Client: This site on holo-[acyl-carrier-protein] synthase mixes greasy strand residues with charged ones, beside a polar loop. How can a nanobody cover the grease while satisfying polar groups that lose their water?

Target: MIIGTGIDITELERIEKMVQRQSAFVTRILTKNERERYEKLSSRRKVEFLAGRFAVKEAYSKALGTGIGKDFSFQDIEIMNDERGKPYIVTKQPLDASVHVSISHSAHYAIAQVIIERLSS

Starting nanobody: ELQLVESGGGLVQAGGSLTVSCAASGRTFGAYFMGWSRQAPGKERELVAGIFALGILKYADTVKGRFTISRDNAKNTLYLQMNSLKPEDTAMYYCAALFWVSESKLTDYWGQGTQVTVSG

The two are predicted to dock like this:
Amino acid sequence: MIIGTGIDITELERIEKMVQRQSAFVTRILTKNERERYEKLSSRRKVEFLAGRFAVKEAYSKALGTGIGKDFSFQDIEIMNDERGKPYIVTKQPLDASVHVSISHSAHYAIAQVIIERLSS
Amino acid sequence: ELQLVESGGGLVQAGGSLTVSCAASGRTFGAYFMGWSRQAPGKERELVAGIFALGILKYADTVKGRFTISRDNAKNTLYLQMNSLKPEDTAMYYCAALFWVSESKLTDYWGQGTQVTVSG
């Protein structure tokens, strides 16, 4: 049973400018593990990666119905990739539910969708 | 070939209203996402409002409650109704459409923009 959905879109240029304007922006959005991956990327891919992670975290908060950036921290949500490269979410407060993540890019945008599905018993 | 043509920009006094339009031509199916971005002089382009396929809406916090995005599928036209306009809404307004290319890749198309100037 689907119990929540969220979708978000983020401009790559906006992310790039925020990195330039705020020295702490990356550390505010990305967890330590995510930053380790981020730092290994080329400049272009850094922007795509950061925008994608930002969009996923926003989409996840929408799917939960809580909101992020005011009361809920970006550090509470971490996106990892499995052996096939498929993104998944790790949180400090795991749900009794399956969480599905999709990330897509265009030349100017990152788009993320999150679906929260509760298993029936 | 998809073409996006914006219209409806102009000069308006603060507190006033204006509707901008984006006519799409050259394709017969709907985009995955269509939206409005704006760019003021010396600033980066900012997504203002958008519609995903299935009808999910996105608004920037700075325009929520004042701006309304809508789409007329029969006319293949995207609208942005802007109410309670402020001088800081002054910008070139661009229409964009995103179409799937492959499983995780989209192509974006942009119009040339329409200028909105809010005085007072």
């Amino acid at each position: 049973m689907i119990i929540g959905t969220g979708i978000d879109i983020t401009e790559l240029e906006r992310i790039e400018k925020m990195v330039q304007r705020q020295s702490a922006f990356v550390t505010r959005i990305l967890t330590k593990n995510e930053r380790e991956r981020y730092e290994k990327l080329s400049s272009r891919r850094k922007v795509e990666f950061l925008a994608g992670r930002f969009a996923v975290k926003e989409a996840y908060s929408k799917a939960l119905g809580t909101g992020i950036g005011k009361d809920f921290s970006f550090q509470d949500i971490e996106i990892m990739n499995d052996e096939r490269g498929k993104p998944y979410i790790v949180t400090k407060q795991p749900l009794d539910a399956s969480v599905h993540v999709s990330i897509s890019h265009s030349a100017h945008y990152a788009i993320a969708q999150v679906i929260i599905e509760r298993l029936s018993s | 070939e998809l073409q996006l043509v914006e219209s409806g920009g102009g000069l308006v006094q603060a507190g006033g209203s204006l509707t901008v339009s984006c006519a799409a031509s050259g394709r017969t199916f709907g985009a995955y996402f269509m939206g409005w971005s704006r760019q003021a002089p010396g600033k980066e382009r900012e997504l203002v409002a958008g519609i995903f396929a299935l009808g999910i809406l996105k608004y920037a916090d700075t325009v929520k409650g004042r701006f309304t995005i809508s789409r007329d599928n029969a006319k293949n036209t995207l609208y942005l109704q802007m109410n309670s306009l402020k001088p800081e809404d002054t910008a070139m307004y661009y229409c964009a459409a995103l179409f799937w290319v492959s499983e995780s890749k989209l192509t974006d198309y942009w119009g040339q923009g329409t200028q909105v100037t809010v005085s007072g």

Consultant: Each swap tests that balance. All structures here, and all gains, losses and ties in binding, are computed rather than measured. Numbering runs sequentially along each chain, not by an antibody scheme. Swaps are always in the binder, and the parent is the best design so far.

Client: In CDR3, Trp100 touches target Ser104, binder Ser104 pairs backbones with target His105, and Asp108 hydrogen-bonds to target Ser106 and His108. True or false: W100A, S104D and D108P together strengthen binding.

Consultant: False; predicted binding gets far weaker. The candidate has no reliable placement on the target. Proline cannot replace aspartate's hydrogen bonds and may distort CDR3, but any of the three swaps could contribute.

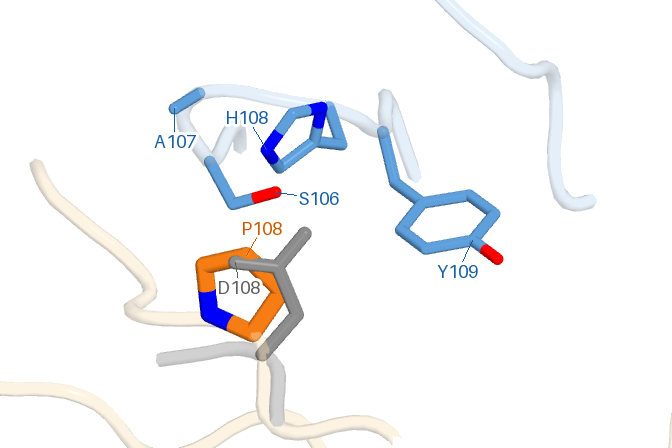
D108P beside target Ser106 and His108, with the old side chain gray, the new one orange and target residues blue. These views use one predicted model apiece and draw its polar contacts as dashes; the text follows the consensus of the predictions, so the two can differ.

Client: Binder Leu106 also pairs backbones with target His105, and rests against target Ser106 and Ile111. Verdict on L106N with W100S and D108L?

Consultant: Strongly detrimental in the prediction, with no trustworthy complex. Making a greasy contact polar and a polar contact greasy plausibly mismatches both, though the effects cannot be separated.

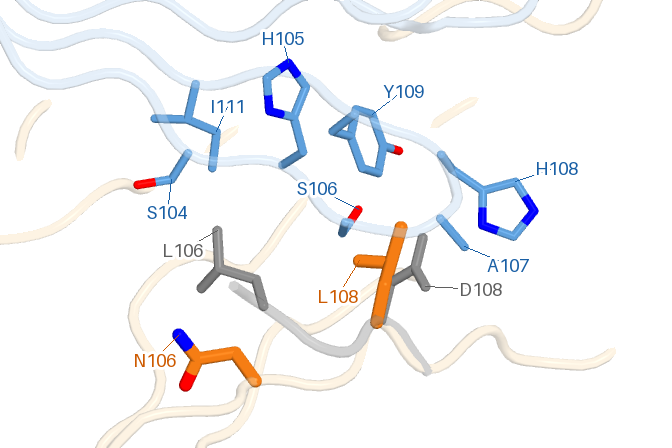
D108L and L106N, overlaid on the parent's pose, near target His105, Ser106, His108 and Ile111.

Client: In CDR2, Ile56 touches target Ile7, while Lys58 salt-bridges target Asp8 and touches Ile9. Binder Ala96 has no stable contact. Where does I56F, K58H and A96Y land relative to the parent?

Consultant: Below it, as modelled. Phe56 and His58 keep the isoleucine contacts, but the salt bridge disappears. Binder Tyr96 and Leu47 now meet target Tyr109, while binder Leu98 loses it. The missing charge pair or that rearrangement may be responsible.

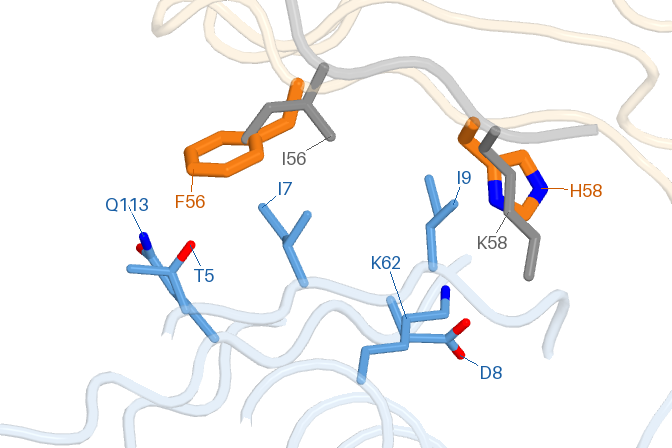
K58H and I56F near target Ile7, Asp8, Ile9 and Lys62.

Client: Tyr32 in CDR1 leans on target Ile111. Is Y32F harmful or helpful?

Consultant: Neither, the prediction suggests, so the parent stays. Phe32 keeps that contact and adds target Ile7. The hydroxyl seems dispensable, and the extra contact brings no evident gain.

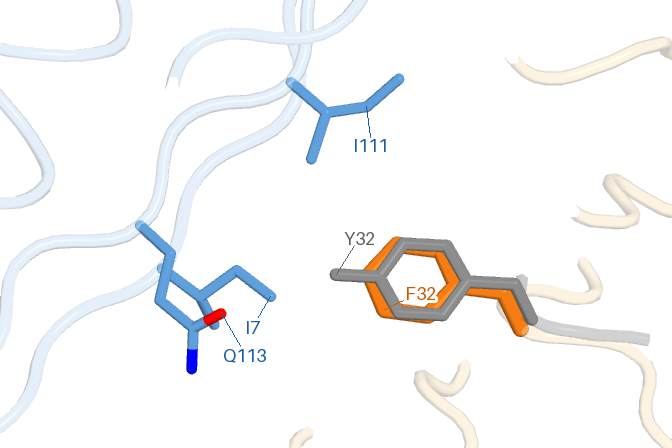
Y32F near target Ile7, Ile111 and Gln113.

Client: Binder Phe33 touches target Ile9, and Leu98 in CDR3 touches target Tyr109. Does combining F33L and L98I with Y32F reduce affinity?

Consultant: Yes, predicted affinity drops sharply, and no dependable arrangement emerges. Since Y32F alone is tolerated, suspicion falls on the other swaps or the combination. Both stay greasy, so shape may matter.

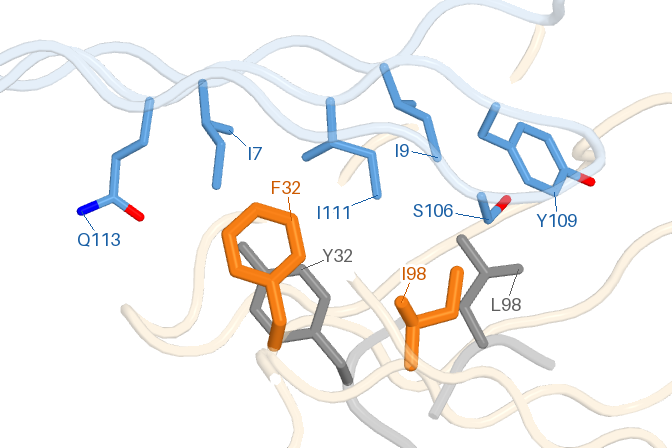
Y32F and L98I near target Ile7, Tyr109 and Ile111.

Client: What does D108S alone do to affinity, given aspartate's bonds to target Ser106 and His108?

Consultant: It greatly reduces predicted affinity, leaving the binder's position uncertain. This isolates position 108. Serine can hydrogen-bond, but it is shorter and uncharged, so the target loop probably favors a carboxylate that reaches its donors.

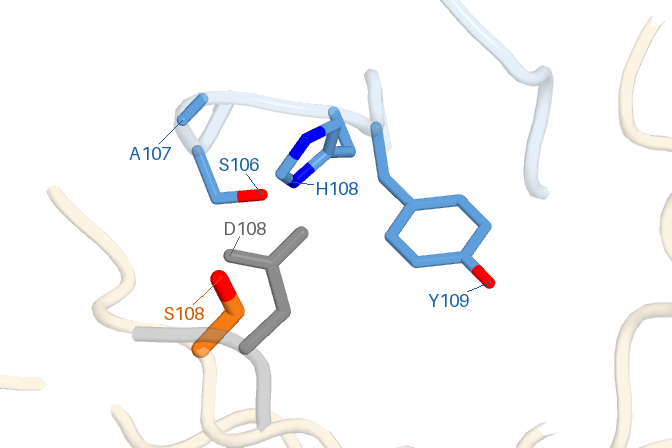
D108S beside target Ser106, Ala107, His108 and Tyr109.

Client: True or false: Y32W and F33Y, at the contacts with target Ile111 and Ile9, strengthen binding when combined with D108G.

Consultant: False; computed binding is far weaker, with no credible docking. Losing the carboxylate could be enough, so this says little about the larger rings.

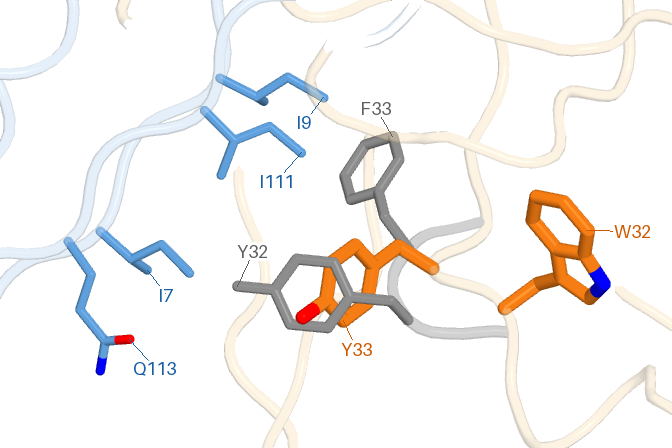
F33Y and Y32W, overlaid on the parent's pose, near target Ile7, Ile9 and Ile111.

Client: Phe52 in CDR2 covers target Ile7 and Ile9. Verdict on F52V?

Consultant: Predicted to be severely detrimental. The complex is too uncertain to read contacts from, but valine is probably too small to span both isoleucines as the ring does.

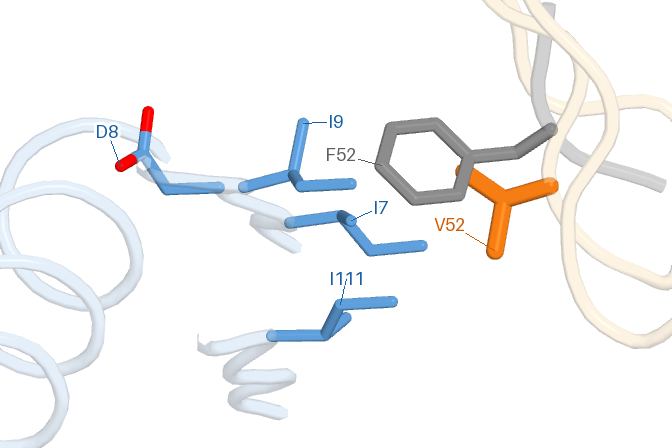
F52V near target Ile7, Asp8, Ile9 and Ile111.

Client: Where does I56A land, trimming another side chain that touches target Ile7?

Consultant: Above the parent in predicted binding, so it is carried forward. Ala56 only grazes target Ile7, and the contacts do not explain the gain. Perhaps a small residue lets CDR2 settle more comfortably.

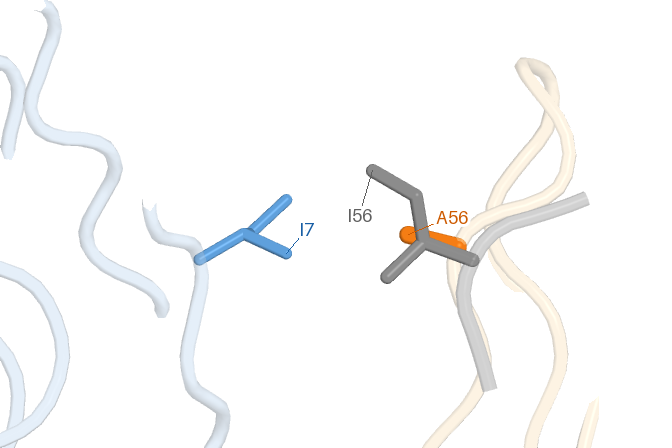
I56A beside target Ile7.

Client: Take Y32W, K58H and L106H, where the old residues meet target Ile111, Asp8 and the His105 region respectively. Harmful or helpful?

Consultant: Very harmful, by prediction, and without a convincing bound structure. The histidines may sacrifice a salt bridge and a greasy contact, while tryptophan may crowd its neighbors. No single cause is isolated.

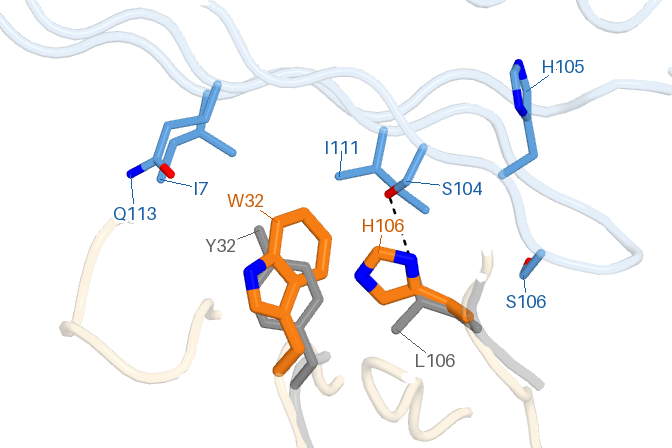
L106H and Y32W near target Ile7, His105, Ser106 and Ile111.

Client: Does F33Y alone, at the contact with target Ile9, reduce affinity?

Consultant: No, modelled affinity seems steady, and the parent keeps Phe33. Tyrosine preserves the contact, and binder Leu98 additionally reaches target Ile111. The ring probably does the same job with or without a hydroxyl.

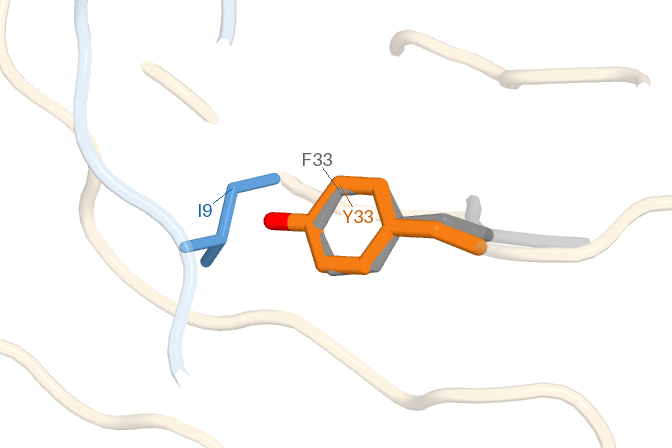
F33Y beside target Ile9.

Client: Binder Leu98, Trp100 and Leu106 lie against target Tyr109, Ser104 and Ile111 respectively. What do L98G, W100Y and L106Y do to affinity?

Consultant: They lower it greatly in the prediction, which cannot place the binder reliably. Glycine may leave a gap and Tyr106 may be too bulky, but these are guesses about a combined change.

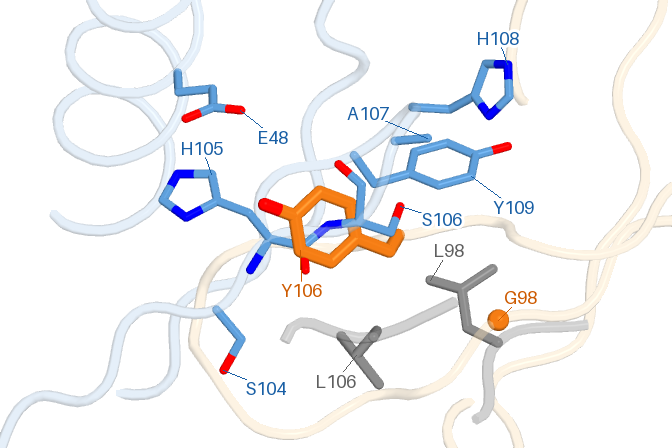
L106Y and L98G, overlaid on the parent's pose, near target His105, Ser106 and Tyr109.

Client: In this parent, Asp108 bonds to target Ser106 and to both the side chain and backbone of target His108. True or false: D108E strengthens binding.

Consultant: True, predicted binding improves, and this candidate becomes the parent. Glu108 keeps those bonds, adds one to the backbone of target Ala107, and nestles along target Ser106 through Tyr109. The extra methylene probably carries the same charge to a better position in the loop.

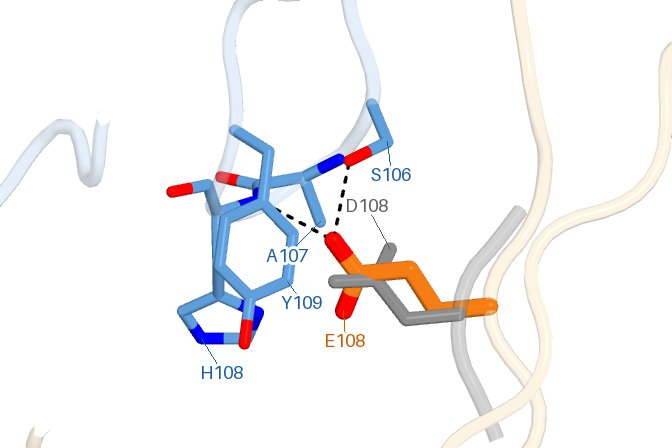
D108E beside target Ser106, Ala107, His108 and Tyr109.

Client: Verdict on Y32V, W100A and S104D? The old residues meet target Ile111, Ser104 and the His105 backbone respectively.

Consultant: Beneficial, as computed, and all three are kept. Val32 scarcely reaches target Ile111, Ala100 has no lasting contact, and Asp104 retains the backbone pairing. Elsewhere, binder Glu103 gains a backbone hydrogen bond to target Ser104, binder Leu106 settles against target His105, and binder Phe52 meets target Asp8.

Less bulk may let these neighbors seat better, though no swap earns individual credit. W100A and S104D also accompany D108P in the first candidate, which points to proline as the trouble there, although the backgrounds differ.

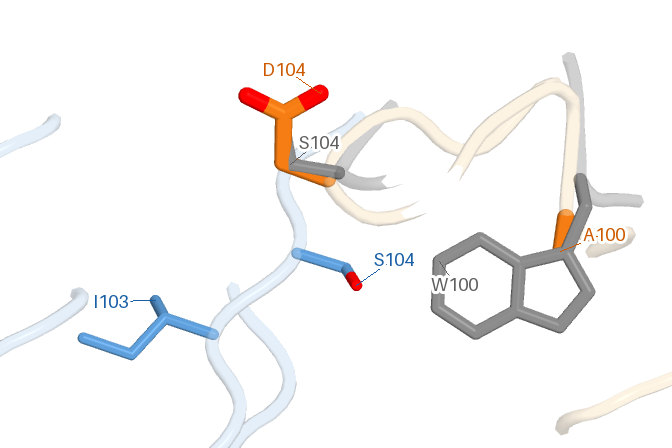
S104D and W100A near target Ile103 and Ser104.

Client: Binder Glu108 hydrogen-bonds to target Ser106, Ala107 and His108. Where does E108I land?

Consultant: Far below the parent in the prediction. Isoleucine still touches target His108 and Tyr109 but makes none of those bonds. Framework Glu44 and Trp110 also lose their packing against target Lys17 and Tyr109 respectively. Greasy contact apparently cannot replace the polar network.

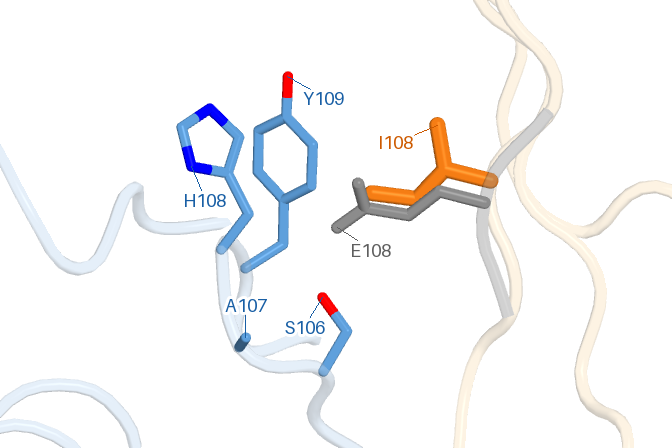
E108I beside target Ser106, Ala107, His108 and Tyr109.

Client: Is E108V at that same loop harmful or helpful alongside F33L and L98I, whose old residues touch target Ile9 and Tyr109?

Consultant: Very harmful, the prediction suggests. Leu33 and Ile98 keep those partners, while Val108 touches only target Tyr109. The lost hydrogen bonds are a likely cause, though the other swaps may contribute.

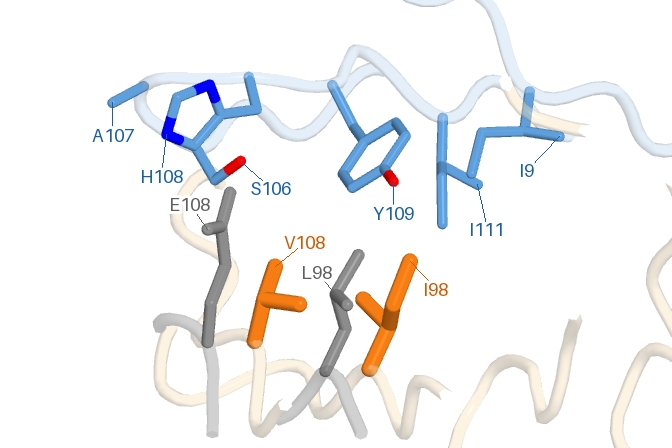
E108V and L98I near target Ser106, His108 and Tyr109.

Client: Which design comes out best overall?

Consultant: The one carrying Y32V, I56A, W100A, S104D and D108E. Its predicted binding is far better than the starting nanobody's, and its interface is modelled with confidence.

Final nanobody: ELQLVESGGGLVQAGGSLTVSCAASGRTFGAVFMGWSRQAPGKERELVAGIFALGALKYADTVKGRFTISRDNAKNTLYLQMNSLKPEDTAMYYCAALFAVSEDKLTEYWGQGTQVTVSG

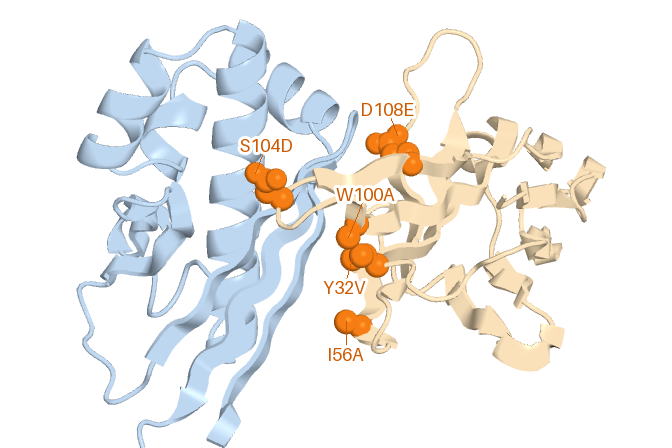
The whole final complex, with the target pale blue, the binder pale orange and side chains that differ from the start as orange spheres.

Client: What does this target want from a binder?

Consultant: The predictions most clearly favor a carboxylate at binder position 108, glutamate over aspartate, bonding to the target loop from Ser106 to His108. They also favor a broad greasy side chain, Phe52, over target Ile7 and Ile9. Either phenylalanine or tyrosine serves at binder position 33.

Less directly, they support keeping binder Lys58 for target Asp8, binder Leu98 for target Tyr109, and binder Leu106 for target Ile111, with binder positions 104 and 106 pairing backbones with target His105. Framework Ser37, Glu44, Leu47 and Trp110 also make contact, but no swap tests them.

Small residues are favored at binder position 56 and, in combination with Asp104, at 32 and 100, so touching the target does not make a side chain essential. The predictions argue against removing the acid at 108 or shrinking Phe52 to valine, and advise caution about combinations that replace Lys58, Leu98 or Leu106.